# Designing a minibinder for an HU family DNA-binding protein

Target, an HU family DNA-binding protein from the Bacteroidota/Chlorobiota group: MSQEELINMISERAGISKQTVRDIIGTFAEVWSEEILLQGELDLDTIGEFLIEHRPGRKAMNTETKEVFLIPPKDYLSFTPSRELIEWSNKPA

Starting binder: GRLTWDEFERLVDRADPGLSPEQKEKLKDFMKEFQELAVRAFLARGPASSREEVLEQVRESVEEGSARLLEILRRRQ

The two are predicted to dock like this:
């Protein structure tokens, strides 16, 4: 997995134990998932903001058959980038 | 919720209280790059339509962000 190789490289270059680096990367992934799913929003300071928007269910009609059907409620994830991210994405990698 | 850089630093201090300011600054720089690449990978996958899809998309994005940062660091000597 590329993640384990990344952990090793950060550990070597920062002089930090592999376990500490692994813990921090894992915590970021966990916070990212949990805050979005449990709280419906996450603001990553220099990156941007994730927000879950809830679209309620509604009835619709098939225009060919005239049958009414339900469009189920649906959650959508939106993202608003920060100024810092926009500046970074404009730079060559 | 929020994950400010100050909150992240507190998480780092809890995980390893013995880190020097220089070590923390290096880790911060790596994590900023990683977060940017992982978020870009997440956005490139498009909308997720269920909780399970969000979880999977985060996992995939962390892996892709890891692969991309690893390539960058290997070139940066």
């Amino acid at each position: 997995m590329s993640q384990e190789e990344l952990i090793n490289m950060i550990s070597e270059r920062a002089g930090i134990s592999k376990q500490t680096v692994r813990d921090i990367i894992g915590t970021f992934a966990e916070v990212w998932s949990e805050e979005i799913l449990l709280q419906g929003e996450l603001d990553l300071d220099t990156i941007g903001e994730f927000l879950i928007e809830h679209r309620p269910g509604r009835k619709a009609m098939n225009t060919e058959t005239k049958e009414v059907f339900l469009i189920p409620p649906k959650d959508y994830l939106s993202f608003t980038p920060s100024r810092e991210l926009i500046e970074w994405s404009n730079k060559p990698a | 919720g929020r994950l400010t850089w100050d909150e992240f630093e507190r998480l780092v201090d809890r995980a390893d209280p013995g880190l020097s300011p220089e070590q923390k600054e290096k880790l911060k720089d790596f994590m900023k790059e990683f977060q940017e690449l992982a978020v870009r990978a997440f956005l490139a996958r498009g909308p997720a339509s269920s909780r399970e899809e969000v979880l999977e998309q985060v996992r995939e994005s962390v892996e892709e962000g890891s692969a991309r940062l690893l390539e960058i660091l290997r070139r940066r000597q």

The binder has a short opening strand and three helices. The strand pairs with the target's backbone at E41, D43 and D45. Helices 1 and 2 cover a largely hydrophobic target surface that includes I24, F28, W32 and I47, while helix 3 runs from target L37 to the target's N-terminal helix.

All structures and binding changes here are computed predictions, not experimental observations. Each trial makes swaps in the binder and is compared with the parent, the best design so far.

## The hydrophobic center

Q: Trial 1 makes F30W+V39I, both in helix 2. How does it fare?

A: It ranks far worse, and no reliable pose emerges. In the parent, F30 rests on target I10 and R13, and V39 nestles among target W32, I47, F50 and F79. Both swaps add bulk, so crowding is plausible, but either could be responsible.

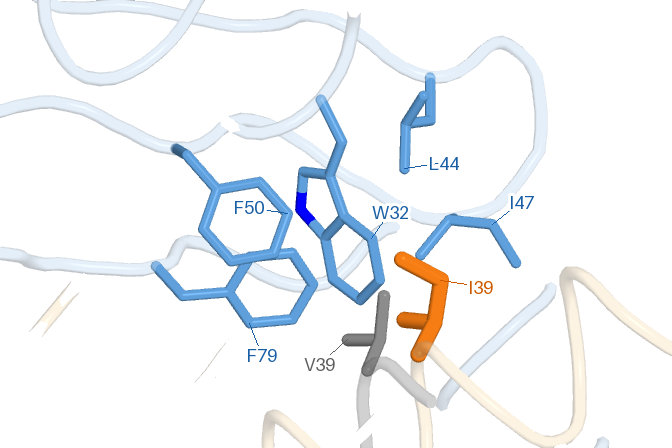
V39I beside target W32, I47, F50 and F79, with the old side chain gray, the new one orange and target residues blue. Throughout, dashed lines are the polar contacts of just the one model drawn; only those that persist from model to model count as bonds in the text.

Q: What does V58I, in helix 3, do in trial 2?

A: The calculation favors it, and it joins the parent. Valine lies against target W32; isoleucine keeps that contact and reaches target S33. The extra carbon probably fills spare room. Elsewhere, binder G1 and R40 gain hydrogen bonds to target E35 and S89.

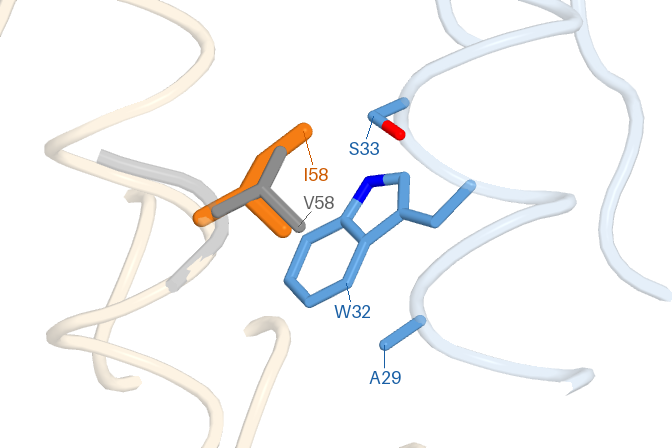
V58I with target A29, W32 and S33.

Q: Trial 3 tries V39P+R51K. What happens?

A: The variant is far inferior by the score and cannot be placed with confidence. The parent's V39 occupies the aromatic pocket around target F50, and its R51 leans on target L37. Proline lacks the backbone NH that a helix needs, making it the likelier culprit, though it is not tested alone.

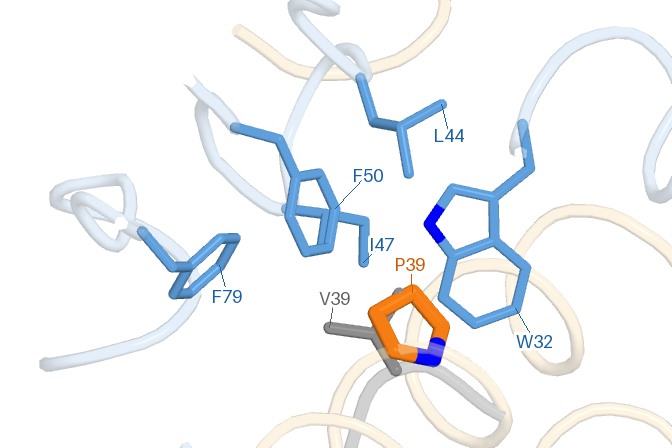
V39P overlaid on the parent's pose, near target W32, I47, F50 and F79.

Q: How does M31Q+E36K, in helix 2, compare in trial 4?

A: It ranks better, and both swaps are kept. M31 touches target I24 and I25, whereas Q31 touches only I25 and binder L11 picks up I24. K36 stays on target I47 and trades target L85 for W88. A positive charge may suit the neighborhood of target E84, but neither swap can claim the gain alone.

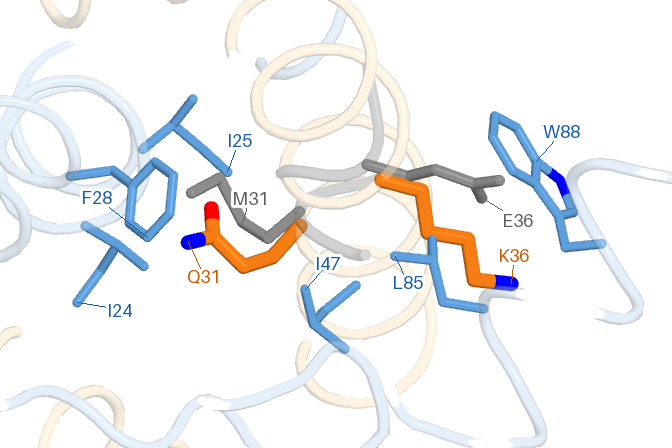
M31Q and E36K among target I24, I25, I47, L85 and W88.

## The loop, the strand and their neighbors

Q: Trial 5 pairs D16L, in the loop after helix 1, with A67S in helix 3. What is the result?

A: The calculation strongly disfavors it and finds no dependable pose. The parent's D16 hydrogen-bonds to target T20, which a leucine side chain cannot do, while A67 only grazes target S2. Losing that polar anchor is a reasonable, unproven explanation.

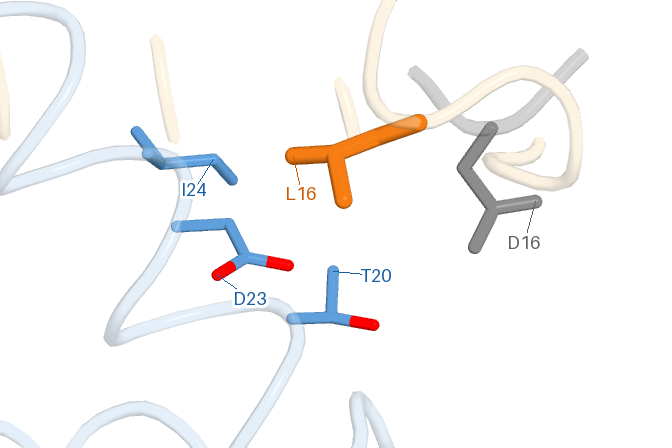
D16L beside target T20, D23 and I24.

Q: What comes of K26H+Q35R, in helix 2, in trial 6?

A: This pair ranks far worse, leaving the binding mode uncertain. In the parent, K26 lies on target A14 and Q35 on target F28. Arginine may bring a charge into a hydrophobic patch, although histidine could also contribute.

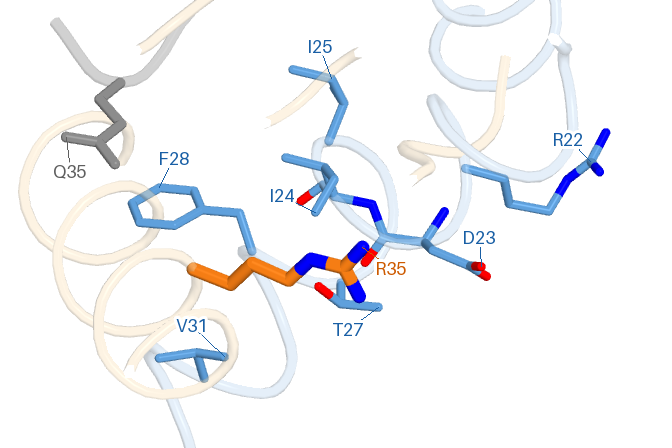
Q35R overlaid on the parent's pose, near target I24, T27 and F28.

Q: Trial 7 combines L3F in the strand with Q35M in helix 2. Where does it land?

A: It is superior by the score and becomes the parent. Like leucine, F3 pairs with the backbone of target D43 and D45 and covers target L44. M35 extends glutamine's contact with target F28 to L44 and I47. A flexible nonpolar chain plausibly suits that patch, but the credit belongs to the pair.

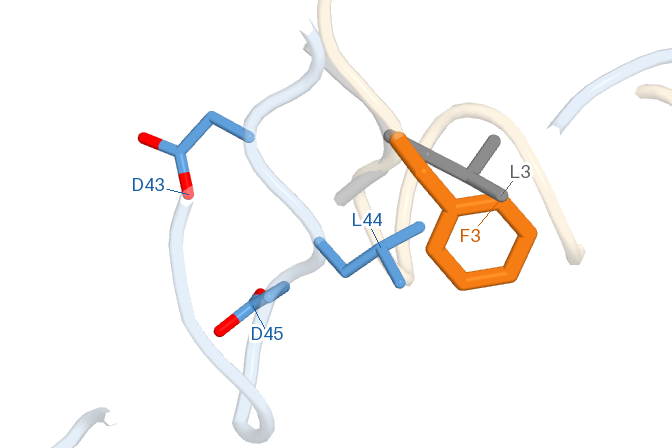
L3F against target D43, L44 and D45.

## Along helix 3 and nearby

Q: Trial 8 makes L55A+S66A. What changes?

A: The ranking is about level, so the parent stays. A55 gives up most of leucine's contact with target L37, while A66 sits on target S2, Q3 and L6 just as serine does. Neither the leucine's bulk nor the serine's hydroxyl seems essential.

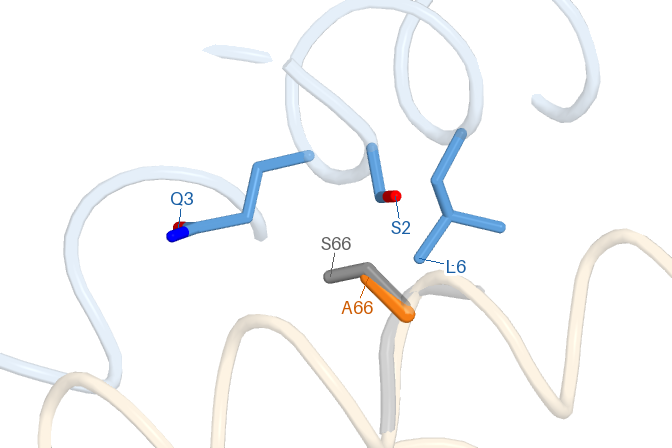
S66A with target S2, Q3 and L6.

Q: How does I58V+L70K perform in trial 9?

A: It ranks worse and is dropped. V58 still meets target A29, W32 and S33. K70 retains leucine's contacts with target E5, L6 and M9, adding a salt bridge to E5 and a hydrogen bond to S2's backbone, but binder E63 loses its own bond to that backbone. Undoing trial 2 may explain part of the decline, and the new salt bridge does not rescue the pair.

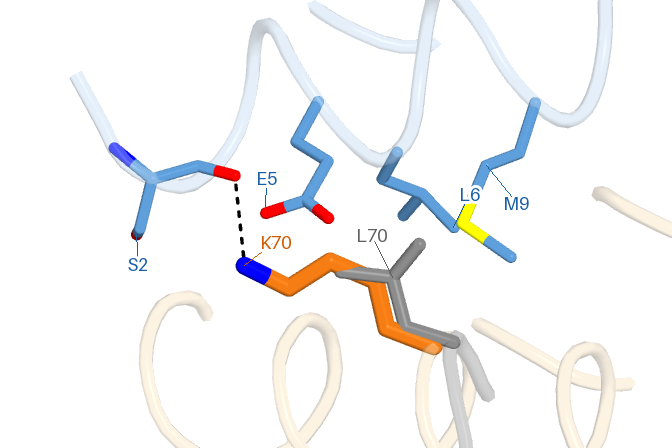
L70K beside target S2, E5, L6 and M9.

Q: Trial 10 joins R2K in the strand to V54I in helix 3. What follows?

A: The score is essentially unchanged, and neither is kept. K2 loses arginine's salt bridge to target D43. I54 keeps valine's contact with target L37 and reaches target L77. The effects may cancel, or both may be small.

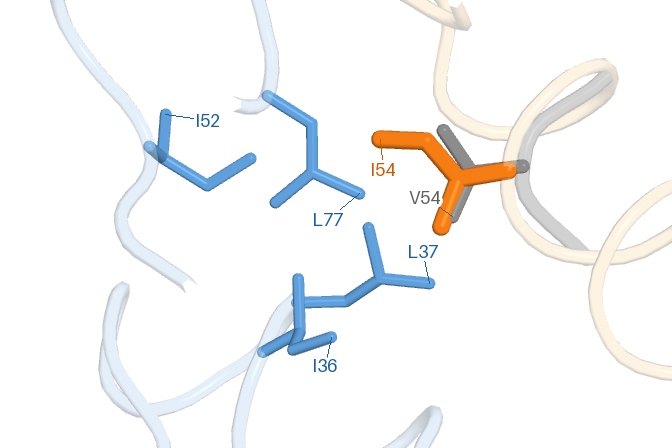
V54I near target I36, L37, I52 and L77.

Q: What about A38V+E63R, in helices 2 and 3, in trial 11?

A: The calculation heavily disfavors it. R63 loses glutamate's hydrogen bonds to the side chain and backbone of target S2. V38 remains on target W32, but binder F42 and I58 lose contact with that ring. Broken polar bonds and crowding could both matter.

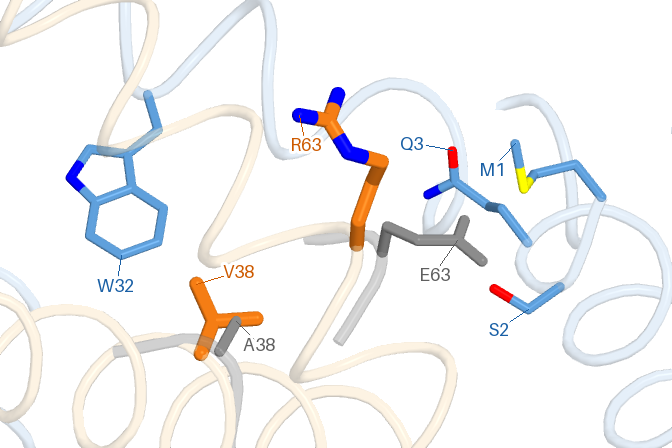
E63R and A38V with target M1, S2, Q3 and W32.

Q: Trial 12 tests K32L in helix 2 with S66A. How does it rank?

A: About the same, leaving the parent in place. L32 touches target T46 as lysine does, and A66 again preserves serine's contacts with target S2, Q3 and L6. Making these positions nonpolar brings no evident benefit.

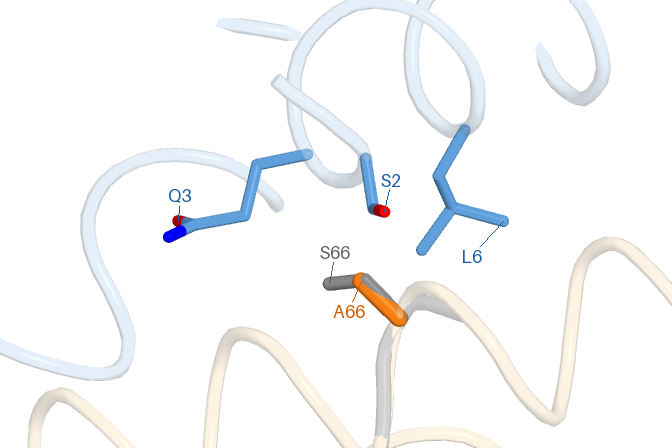
S66A against target S2, Q3 and L6.

## Around the rim and the W32 pocket

Q: Trial 13 makes the single swap K26F, in helix 2. What is its effect?

A: It is inferior by the score. Phenylalanine still meets target A14, but binder D16 loses its hydrogen bond to target T20, binder L27 leaves target I25, and binder F30 leaves target R13. The rigid ring seems to unsettle its surroundings.

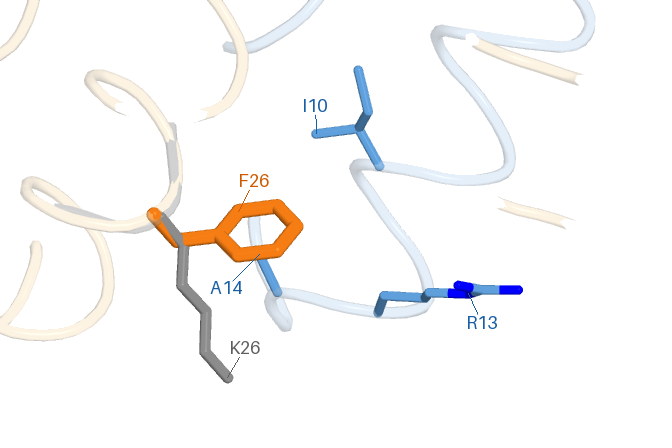
K26F near target I10, R13 and A14.

Q: What does A48P, in the loop before helix 3, do in trial 14?

A: It ranks level with the parent and is not adopted. Alanine has no consistent target contact, whereas proline touches target L77. The loop apparently tolerates proline, but the added contact yields no predicted gain.

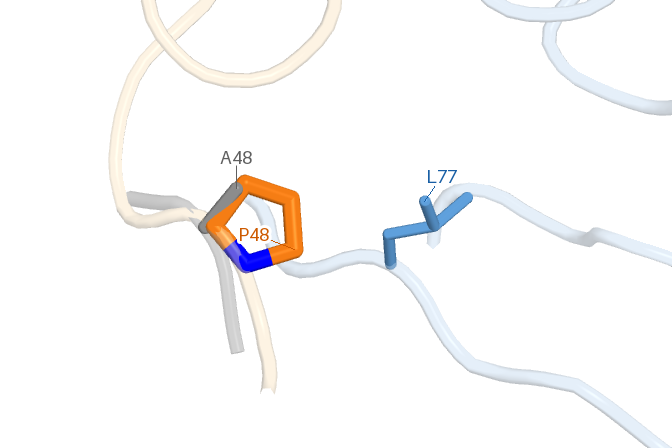
A48P beside target L77.

Q: Trial 15 introduces S66Y+Q77Y, in helix 3 and at the C-terminus. How does it do?

A: The calculation disfavors it. Y66 adds contact with target I25 and a hydrogen bond to target Q3, and Y77 settles on target R13, which glutamine only brushes. However, binder E63 loses its hydrogen bonds to target S2. The added bulk may shift helix 3.

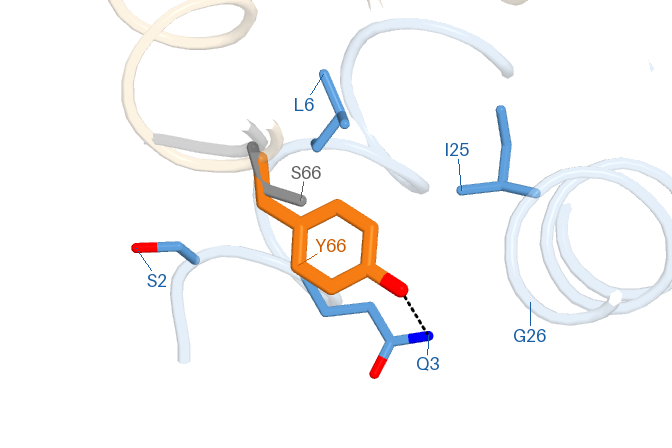
S66Y among target S2, Q3, L6 and I25.

Q: How does W5N+R76Q, in helices 1 and 3, fare in trial 16?

A: It ranks worse. W5 rests on target D45 and hydrogen-bonds to target T46; the smaller asparagine scarcely reaches D45. Position 76 has little target contact either way, so losing tryptophan is the more likely cause.

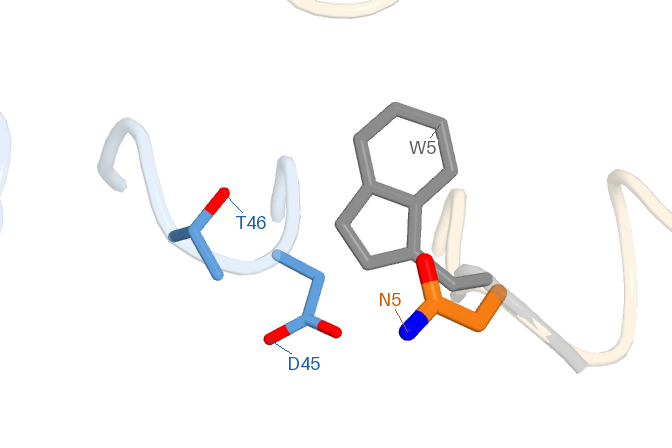
W5N with target D45 and T46.

Q: Trial 17 combines A48P+L55A. What is the outcome?

A: The calculation shows no clear preference, and the parent stays. P48 again touches target L77, while A55 only skims target S33 and L37. As in trial 8, leucine at 55 looks dispensable.

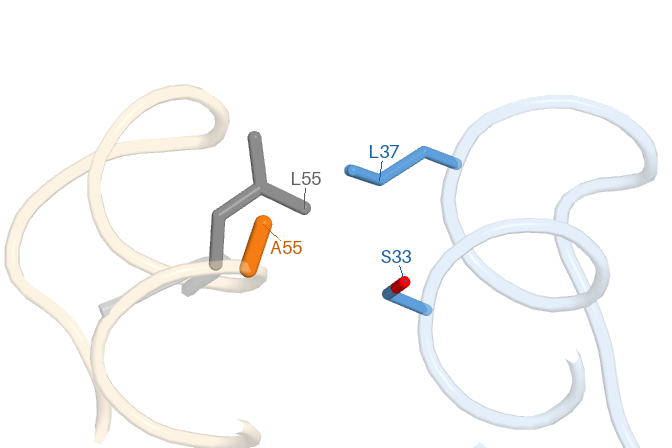
L55A near target S33 and L37.

Q: Trial 18 makes A38L in helix 2. How does it compare?

A: It is inferior by the score. Leucine keeps alanine's contact with target W32 and reaches target F28, but binder F34 loses F28 and binder M35 loses target I47. The larger side chain probably displaces its neighbors, which would also fit trial 11.

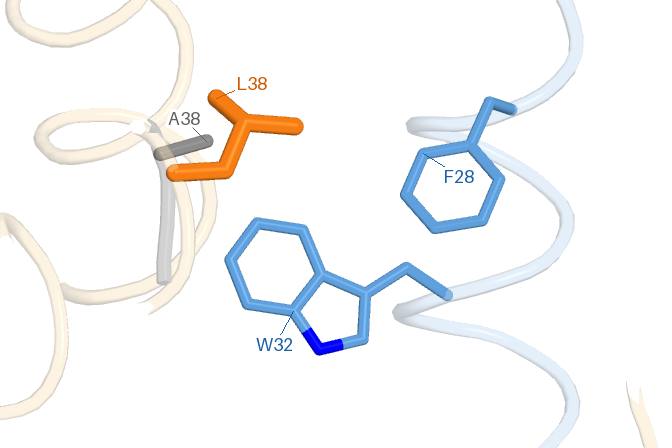
A38L with target F28 and W32.

## What the target wants

The best design is the parent from trial 7. It carries L3F+M31Q+Q35M+E36K+V58I, ranks far better than the start and has a confidently predicted interface.

Final binder: GRFTWDEFERLVDRADPGLSPEQKEKLKDFQKEFMKLAVRAFLARGPASSREEVLEQIRESVEEGSARLLEILRRRQ

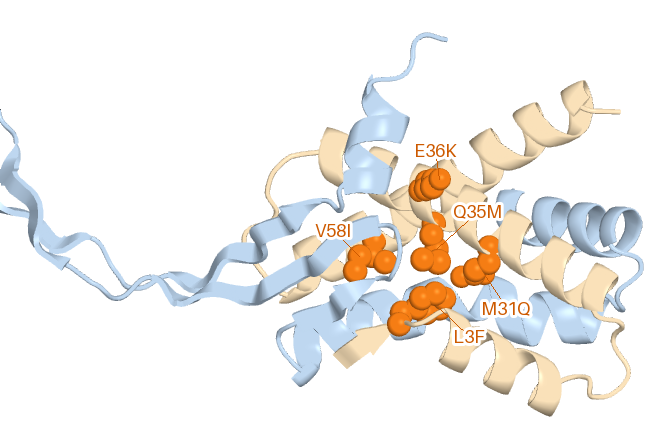
The final complex, with the target pale blue, the binder pale orange and side chains that differ from the start as orange spheres.

The predictions favor a closely fitted hydrophobic center. Binder F34, M35, V39 and F42 cover the surface formed by target F28, W32, I47 and F50. Beside W32, binder position 58 does better with isoleucine than valine, while position 38 does best as alanine. F3 with M35, and Q31 with K36, are favored as pairs, and K36 forms a salt bridge with target E84 in the final model.

Around this center, the models support keeping the strand pairing and the hydrogen bonds from binder W5 to target T46, binder D16 to target T20 and binder E63 to target S2. Binder positions 32, 48 and 55 appear forgiving, and 66 accepts serine or alanine.

Avoid leucine at binder position 38 and phenylalanine at 26, each disfavored alone. On evidence from paired swaps, also be wary of replacing V39, or of placing arginine at 35 or tyrosine at 66. An added contact is no guarantee of better predicted binding, especially when neighboring residues lose theirs.